Scientist: The target is the anti-sigma factor antagonist from Streptomyces: MTSNDRADWPARLSAVHRVVDGVRIATLHGEIDYDETDILRQALLPEGQPVLPVVADMSGVTFLDSSGINVLLRISQQVSRLRIAAPTESVRRVLALVGADTVIDCHPTVEDALHA

The starting minibinder is: EDREPQEKNLGAFLERAPAEPNPPGALSLLLDIFLGLNSDVAEDLLENNEALRRFIRKYDAEETVARAIARYRERVAARGRAAQ

Predicted complex (target, then binder):
């Protein structure tokens, strides 16, 4: 088996990003656990591109575990500002439980996050 | 530094977790996060942070701590196997 054996399985996270007025907006859909951490990291801090402030649009994220929170916390230390927009109830609950919301600002919408 | 954000997270956790239905379960999640961020800092907090130590004693959570460390060690071992 080659190193790509798992590449035949569909990723449970899809991510796109764009830059608006010097801010990277990463739009995330799916589930984030250990297997999705590389996709998440690349969406928030893509190789070969400028390091920018980030808004993570998590409106499509249905599951987030400790591995995903670790990536978010590490990225928050590597960019000038990381904000989370539109977290689902399950995501908001797990962030609050572990106090990550005291480190990473959360906003109800992408527009709110951009204007904060 | 890495320690300052973890201390801020810990402060909020200790304030909120006693209201949870399962405070040891909430600690389990926090430790998975802290060990994944920096196991040396997590170990230092477990050994030396008085509020965390009081929480562990109050909720009889020593086994919770042991299981979190075991999960972390298995995750590291699994990552080593996947890299071969």
């Amino acid at each position: 088996m080659t190193s790509n054996d798992r590449a035949d399985w569909p990723a449970r996270l899809s991510a796109v990003h764009r830059v608006v007025d010097g801010v990277r907006i990463a739009t995330l859909h799916g589930e984030i656990d250990y297997d999705e951490t590389d996709i998440l990291r690349q969406a928030l801090l893509p190789e070969g591109q400028p390091v920018l402030p980030v808004v993570a649009d998590m409106s499509g994220v249905t599951f987030l575990d400790s591995s995903g929170i670790n990536v978010l916390l590490r990225i928050s230390q590597q960019v000038s500002r990381l904000r989370i927009a539109a977290p689902t109830e399950s995501v908001r609950r797990v962030l609050a439980l572990v106090g990550a919301d005291t480190v990473i600002d959360c906003h109800p919408t992408v527009e709110d996050a951009l204007h904060a | 530094e890495d320690r300052e954000p973890q201390e801020k997270n810990l402060g909020a956790f200790l304030e909120r977790a006693p209201a949870e239905p399962n405070p040891p379960g909430a600690l389990s999640l926090l430790l998975d996060i802290f060990l994944g961020l920096n196991s040396d800092v997590a170990e230092d907090l477990l050994e030396n942070n008085e509020a965390l130590r009081r929480f562990i004693r109050k909720y009889d959570a020593e086994e919770t701590v042991a299981r979190a460390i075991a999960r972390y060690r298995e995750r590291v071992a699994a990552r080593g196997r996947a890299a071969q």

Colleague: Every structure and effect on binding here is computed, so each is a presumably sensible estimate rather than a measurement.

Scientist: What happens on changing the binder's arginine 16 to tryptophan?

Colleague: Predicted binding is much weaker. Arg16, in helix 1, forms a salt bridge with the target's Asp101 and a hydrogen bond to the backbone of its Ala96. The variant cannot be placed reliably on the target, perhaps because a bulky ring fits this polar spot poorly. The starting design remains the incumbent.

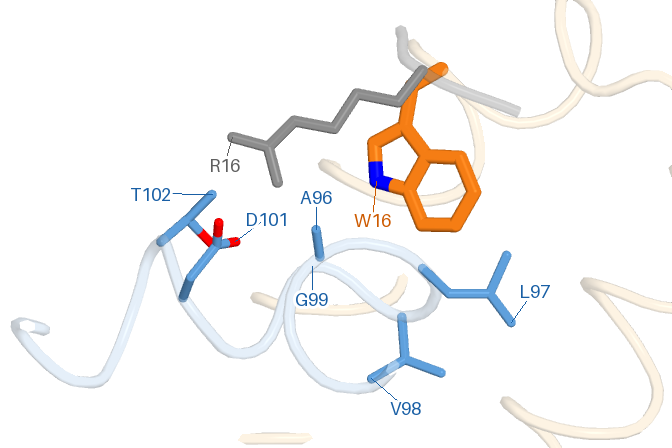
Arginine 16 to tryptophan near target Ala96 and Asp101, with the old side chain gray, the new one orange and target residues blue. These views use one predicted model apiece and draw its polar contacts as dashes; the text counts only contacts that most of the models share.

Scientist: And leucine 37 to phenylalanine, in helix 2?

Colleague: That comes out ahead in the prediction and becomes the incumbent. Leu37 lies against the target's Asn70, Leu73 and Arg74. Phe37 trades the Asn70 contact for Gln77 and keeps a backbone hydrogen bond to Arg74. The broader ring probably covers this target helix better.

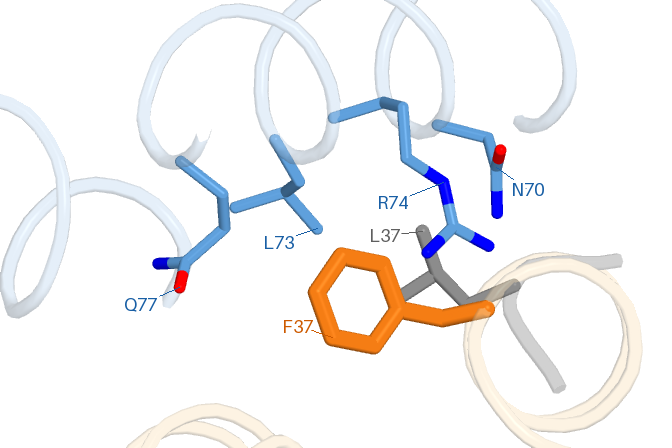
Leucine 37 to phenylalanine, with target Asn70, Leu73, Arg74 and Gln77.

Scientist: What about its neighbor, glycine 36 to glutamate?

Colleague: It brings a large predicted gain and is carried forward. Gly36 offers only a backbone hydrogen bond to target Arg74, whereas Glu36 forms a salt bridge with that arginine and rests against target Asn70. Replacing a flexible glycine may also steady helix 2. Elsewhere, binder Phe13 and Asp32 pick up contacts and Arg16 loses its salt bridge, so the benefit need not be purely local.

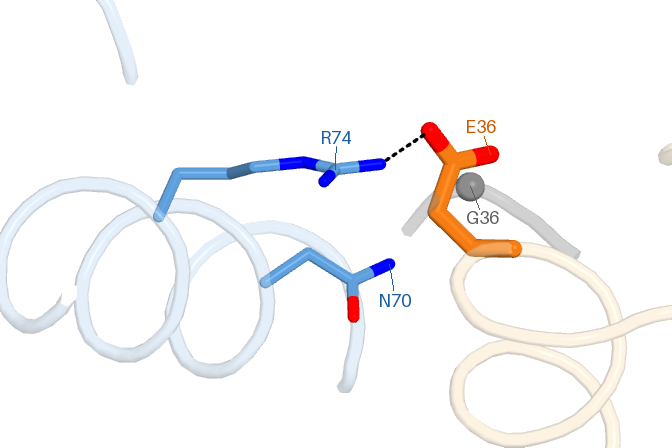
Glycine 36 to glutamate, with target Asn70 and Arg74.

Scientist: How does alanine 17 to glycine fare?

Colleague: The modelled interaction gets much weaker. Ala17 only grazes target Leu97, and Gly17 has no lasting contact. The binder also loses Arg16's hydrogen bond to target Ala96 and Glu20's salt bridge to target Arg93. Glycine plausibly loosens helix 1, unsettling these nearby side chains.

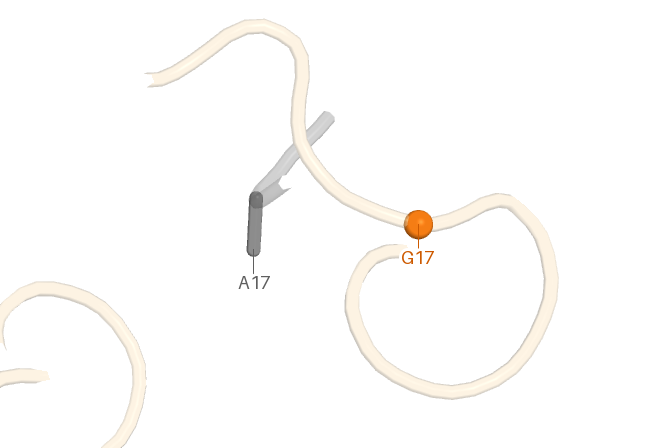
Alanine 17 to glycine, with the old binder laid onto the new pose and no target residue close enough to draw.

Scientist: What does changing aspartate 32 to leucine do?

Colleague: It causes a large predicted loss. Asp32, in helix 2, touches target Ser66 and hydrogen bonds to it, while the variant has no trustworthy bound arrangement. Leucine's side chain cannot partner a hydroxyl group, which may be part of the reason.

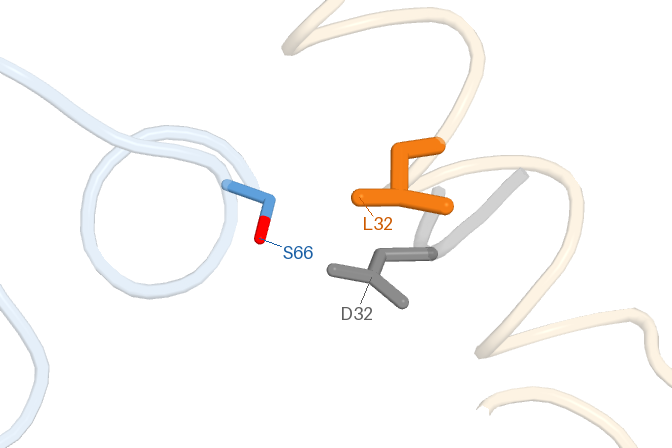
Aspartate 32 to leucine beside target Ser66, with the variant laid onto the earlier design's pose.

Scientist: And alanine 51 to glutamate, in helix 4?

Colleague: That falls far behind in the prediction. Neither residue keeps in contact with the target. Contacts shift elsewhere, with binder Glu20 losing its salt bridge and Arg16 regaining its own, but they do not explain the result.

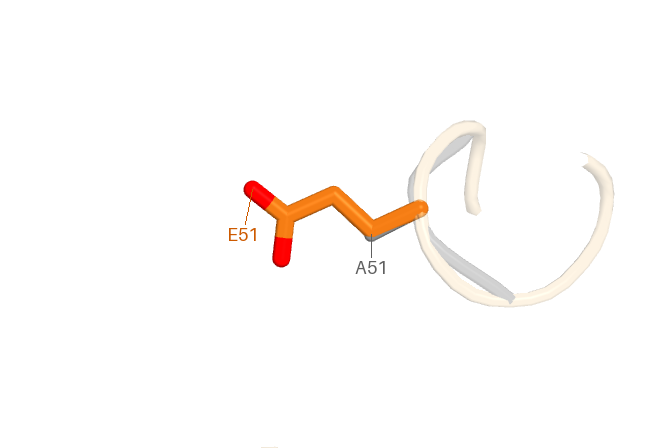
Alanine 51 to glutamate, with the old binder laid onto the new pose and no target residue near enough to show.

Scientist: Back in helix 1, what about phenylalanine 13 to tyrosine?

Colleague: Predicted binding is far weaker. Phe13 leans on target Leu97, and with tyrosine the binder's placement becomes uncertain. The only addition is a hydroxyl, which may be costly to bury in nonpolar surroundings without a hydrogen bond partner.

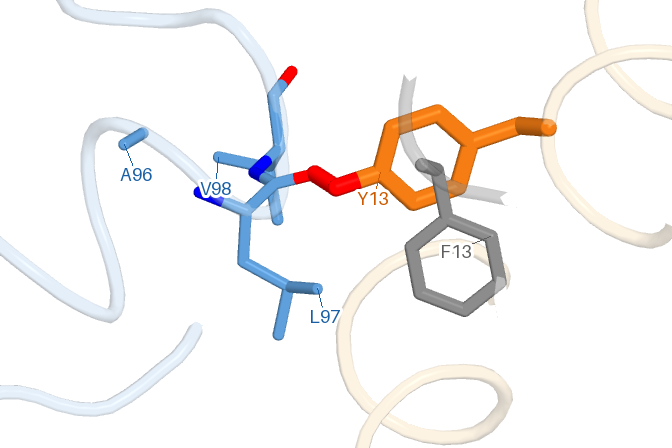
Phenylalanine 13 to tyrosine, with target Ala96, Leu97 and Val98.

Scientist: How about glutamate 20 to tyrosine, in the following loop?

Colleague: The predicted loss is large. Both side chains touch target Leu97, but only glutamate forms a salt bridge with target Arg93. Losing that charge pair is a likely cause, although the interface also rearranges, with binder Phe13 leaving target Leu97 and binder Asp32 losing its hydrogen bond.

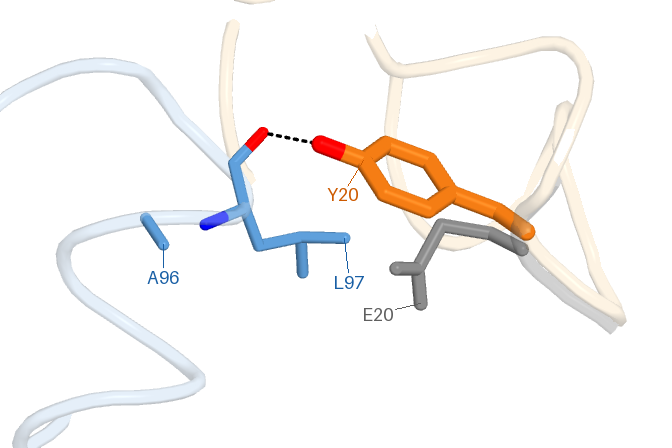
Glutamate 20 to tyrosine near target Ala96 and Leu97, with the old binder laid onto the new pose.

Scientist: And alanine 19 to tryptophan?

Colleague: This variant comes out far behind in the prediction. Ala19, at the end of helix 1, has no persistent target contact, and tryptophan yields no dependable complex. The large ring might crowd its surroundings, but there are no contacts to confirm that.

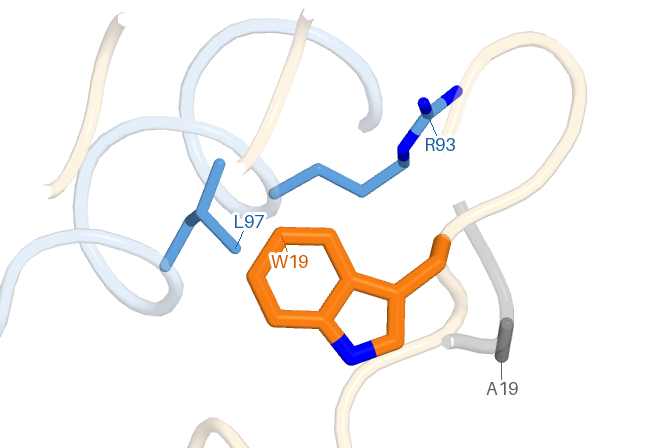
Alanine 19 to tryptophan, with target Arg93 and Leu97.

Scientist: What comes of changing asparagine 9 to methionine?

Colleague: The modelled interaction gets much stronger, making this the incumbent. Asn9, in helix 1, just brushes the target's Val98 and Gly99. Met9 settles against both and also reaches its Leu73, Ala100 and Val103. A long, flexible, nonpolar side chain seems to fill a hydrophobic pocket that the short amide leaves open. Meanwhile, binder Arg16 recovers its salt bridge, Phe13 loses its packing contact and Asp32 its hydrogen bond.

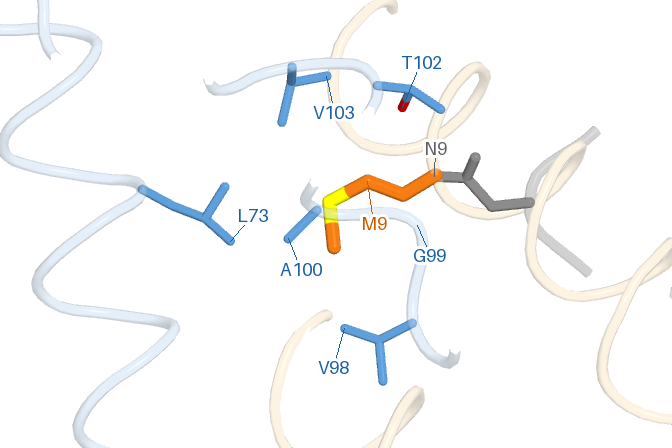
Asparagine 9 to methionine, with target Leu73, Val98, Gly99, Ala100 and Val103.

Scientist: On that background, what about phenylalanine 37 to tyrosine?

Colleague: Predicted binding is about the same, so Phe37 stays. Tyrosine still covers the target's Leu73 and Arg74, loses Gln77, and makes its backbone hydrogen bond to Arg74 instead of Asn70. The shared aromatic ring appears to be what counts.

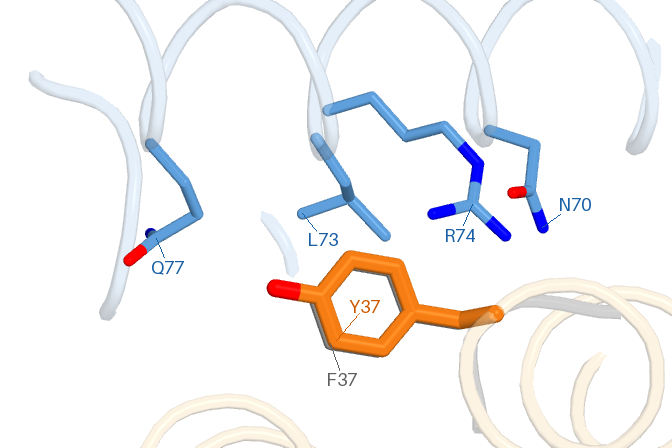
Phenylalanine 37 to tyrosine, with target Asn70, Leu73, Arg74 and Gln77.

Scientist: And methionine 9 to glutamate?

Colleague: That is a large predicted loss, and Met9 is kept. Glu9 hydrogen bonds to target Thr102 but gives up methionine's packing in the pocket lined by the target's Leu73, Val98 and Val103. A carboxylate is costly to remove from water, and together with asparagine's showing, this suggests the pocket prefers a nonpolar occupant.

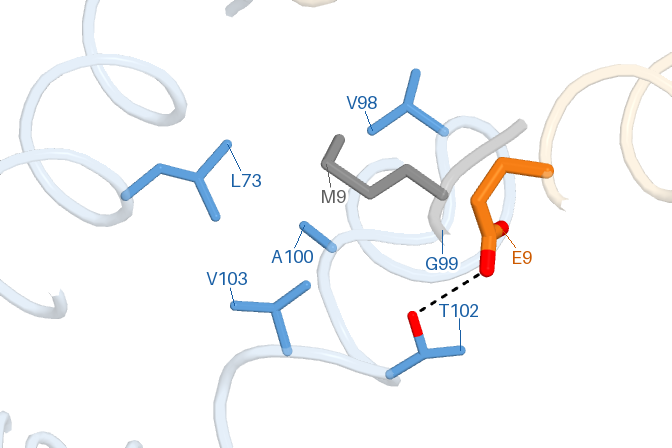
Methionine 9 to glutamate, with target Leu73, Val98, Thr102 and Val103.

Scientist: How does isoleucine 33 to valine compare?

Colleague: It comes out level in the prediction, and Ile33 remains. From helix 2, isoleucine contacts the target's Ser66, Ile69 and Val98. The shorter valine keeps Ser66 and Ile69 but misses Val98, which may matter little because other binder residues also cover it.

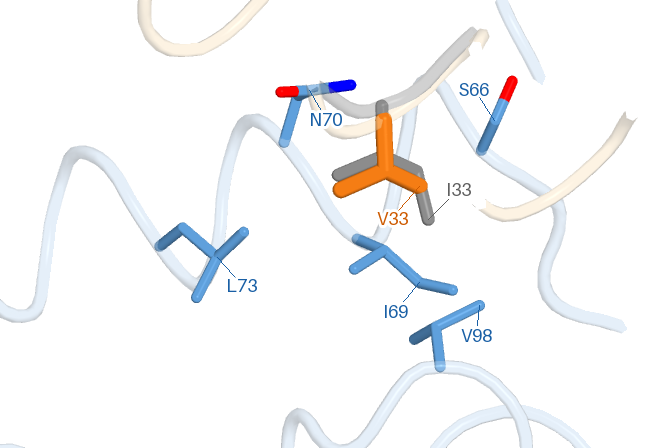
Isoleucine 33 to valine, with target Ser66, Ile69 and Val98.

Scientist: What about lysine 8 to tyrosine, in helix 1?

Colleague: The modelled interaction hardly changes, so Lys8 stays. Lysine lies along the target's Thr102 and Val103 and hydrogen bonds to the Thr102 backbone. Tyrosine retains only Val103, while binder Phe13 returns to target Leu97. The hydrogen bond looks either dispensable or compensated.

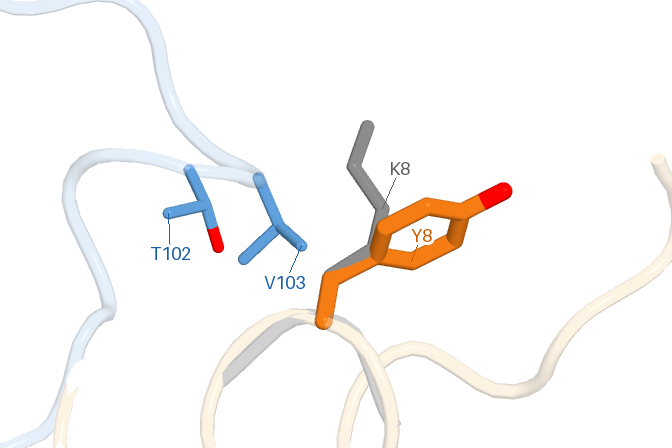
Lysine 8 to tyrosine, with target Thr102 and Val103.

Scientist: And leucine 29 to phenylalanine, in helix 2?

Colleague: There is no clear predicted gain or loss, and Leu29 is retained. Leucine touches the target's Ser66 and Val98, and the ring extends that to Asp65, Ile69 and Val94. There seems to be room for it, but touching more of the target does not automatically strengthen predicted binding.

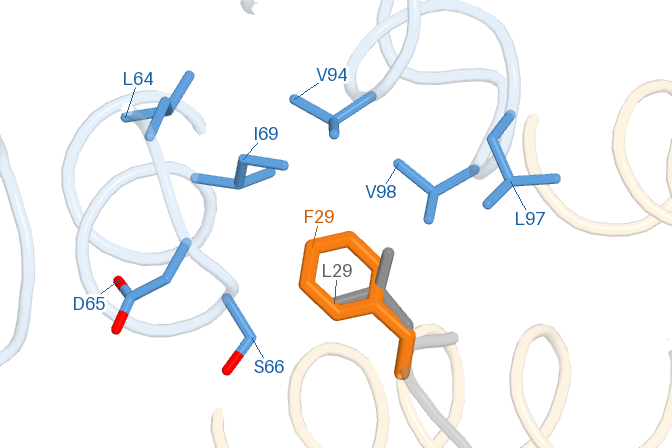
Leucine 29 to phenylalanine, with target Asp65, Ser66, Ile69, Val94 and Val98.

Scientist: What happens with glutamate 36 to threonine?

Colleague: The prediction is roughly a tie, so Glu36 stays. In this incumbent, glutamate rests on target Asn70 and makes a backbone hydrogen bond to target Arg74, without the earlier salt bridge. Threonine reproduces both contacts, suggesting that a negative charge is unnecessary here.

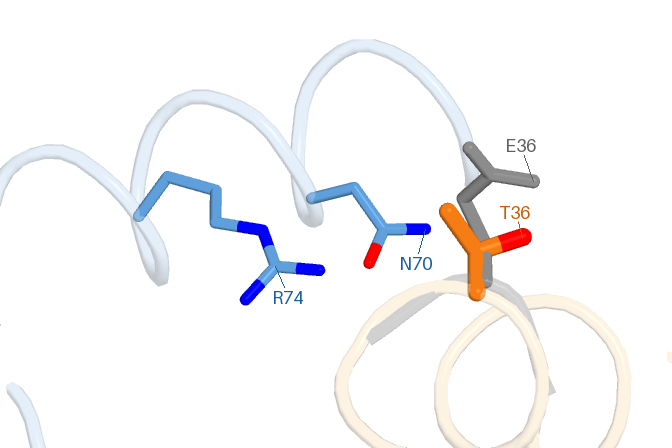
Glutamate 36 to threonine, with target Asn70 and Arg74.

Scientist: And glutamate 36 to aspartate?

Colleague: Predicted binding is essentially unchanged, as is the incumbent. The shorter Asp36 keeps the backbone hydrogen bond to target Arg74 but loses target Asn70, which gains a backbone hydrogen bond from binder Ile33. Since glutamate, threonine and aspartate fare alike, the earlier predicted gain may owe much to simply replacing glycine.

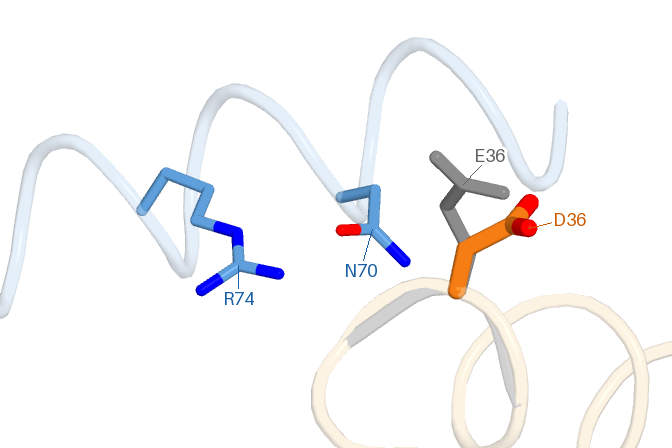
Glutamate 36 to aspartate, with target Asn70 and Arg74.

Scientist: How about arginine 16 to glutamine?

Colleague: It draws about even in the prediction, leaving Arg16 in place. Gln16 preserves the hydrogen bond to the backbone of target Ala96 without the salt bridge to target Asp101, and binder Phe13 regains target Leu97. Set beside tryptophan, this suggests that a slender hydrogen bond donor matters more than charge.

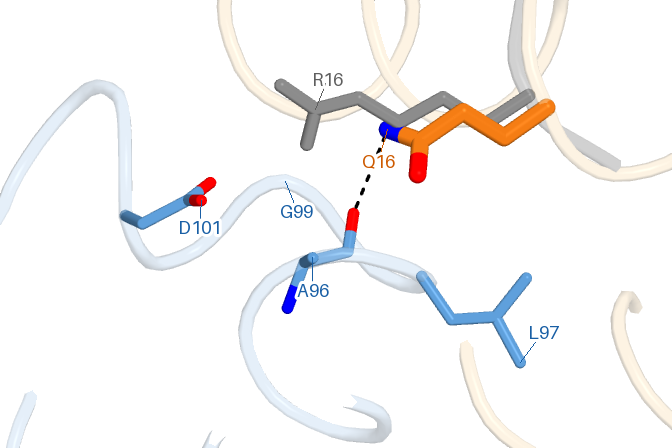
Arginine 16 to glutamine, with target Ala96, Leu97, Gly99 and Asp101.

Scientist: What about proline 5 to valine, early in helix 1?

Colleague: The modelled interaction is about as strong as before, so the substitution is not kept. Pro5 skims the target's Gln77 and Val103, whereas Val5 sits against Val103. Binder Asp2 gains a salt bridge to target Arg74 and a hydrogen bond to target Gln77, while binder Glu36 loses its backbone hydrogen bond. These changes may offset each other or simply count for little.

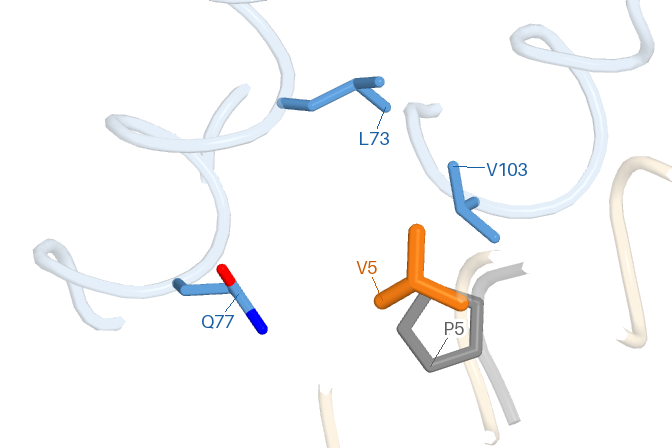
Proline 5 to valine, with target Leu73, Gln77 and Val103.

Scientist: Which design is best overall?

Colleague: The one combining leucine 37 to phenylalanine, glycine 36 to glutamate and asparagine 9 to methionine. It comes out far ahead of the start in the prediction, with a confidently modelled interface.

Its sequence is: EDREPQEKMLGAFLERAPAEPNPPGALSLLLDIFLEFNSDVAEDLLENNEALRRFIRKYDAEETVARAIARYRERVAARGRAAQ

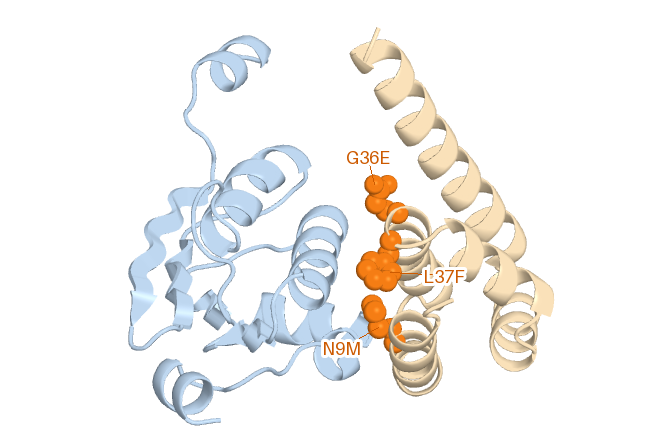
The whole final complex, with the target pale blue, the binder pale orange and side chains that differ from the start as orange spheres.

Scientist: So what does this target want from a binder?

Colleague: The predictions favor nonpolar coverage of the target surface around Ile69, Leu73, Leu97, Val98 and Val103. That means a long hydrophobic side chain such as methionine at binder position 9 and an aromatic ring at 37. Binder Ala26, Leu29, Leu30 and Ile33 complete the patch, with some freedom of size at 29 and 33.

Around it, they favor polar partners: glutamate at 20 for target Arg93, arginine or glutamine at 16 for the backbone of target Ala96, and aspartate over leucine at 32, near target Ser66. Position 36 accepts glutamate, aspartate or threonine, and position 8 lysine or tyrosine.

They argue against asparagine or glutamate at 9, glycine at helical positions 17 and 36, tryptophan at 16 or 19, and tyrosine at 13 or 20. They also disfavor glutamate at 51, even though it makes no lasting contact with the target.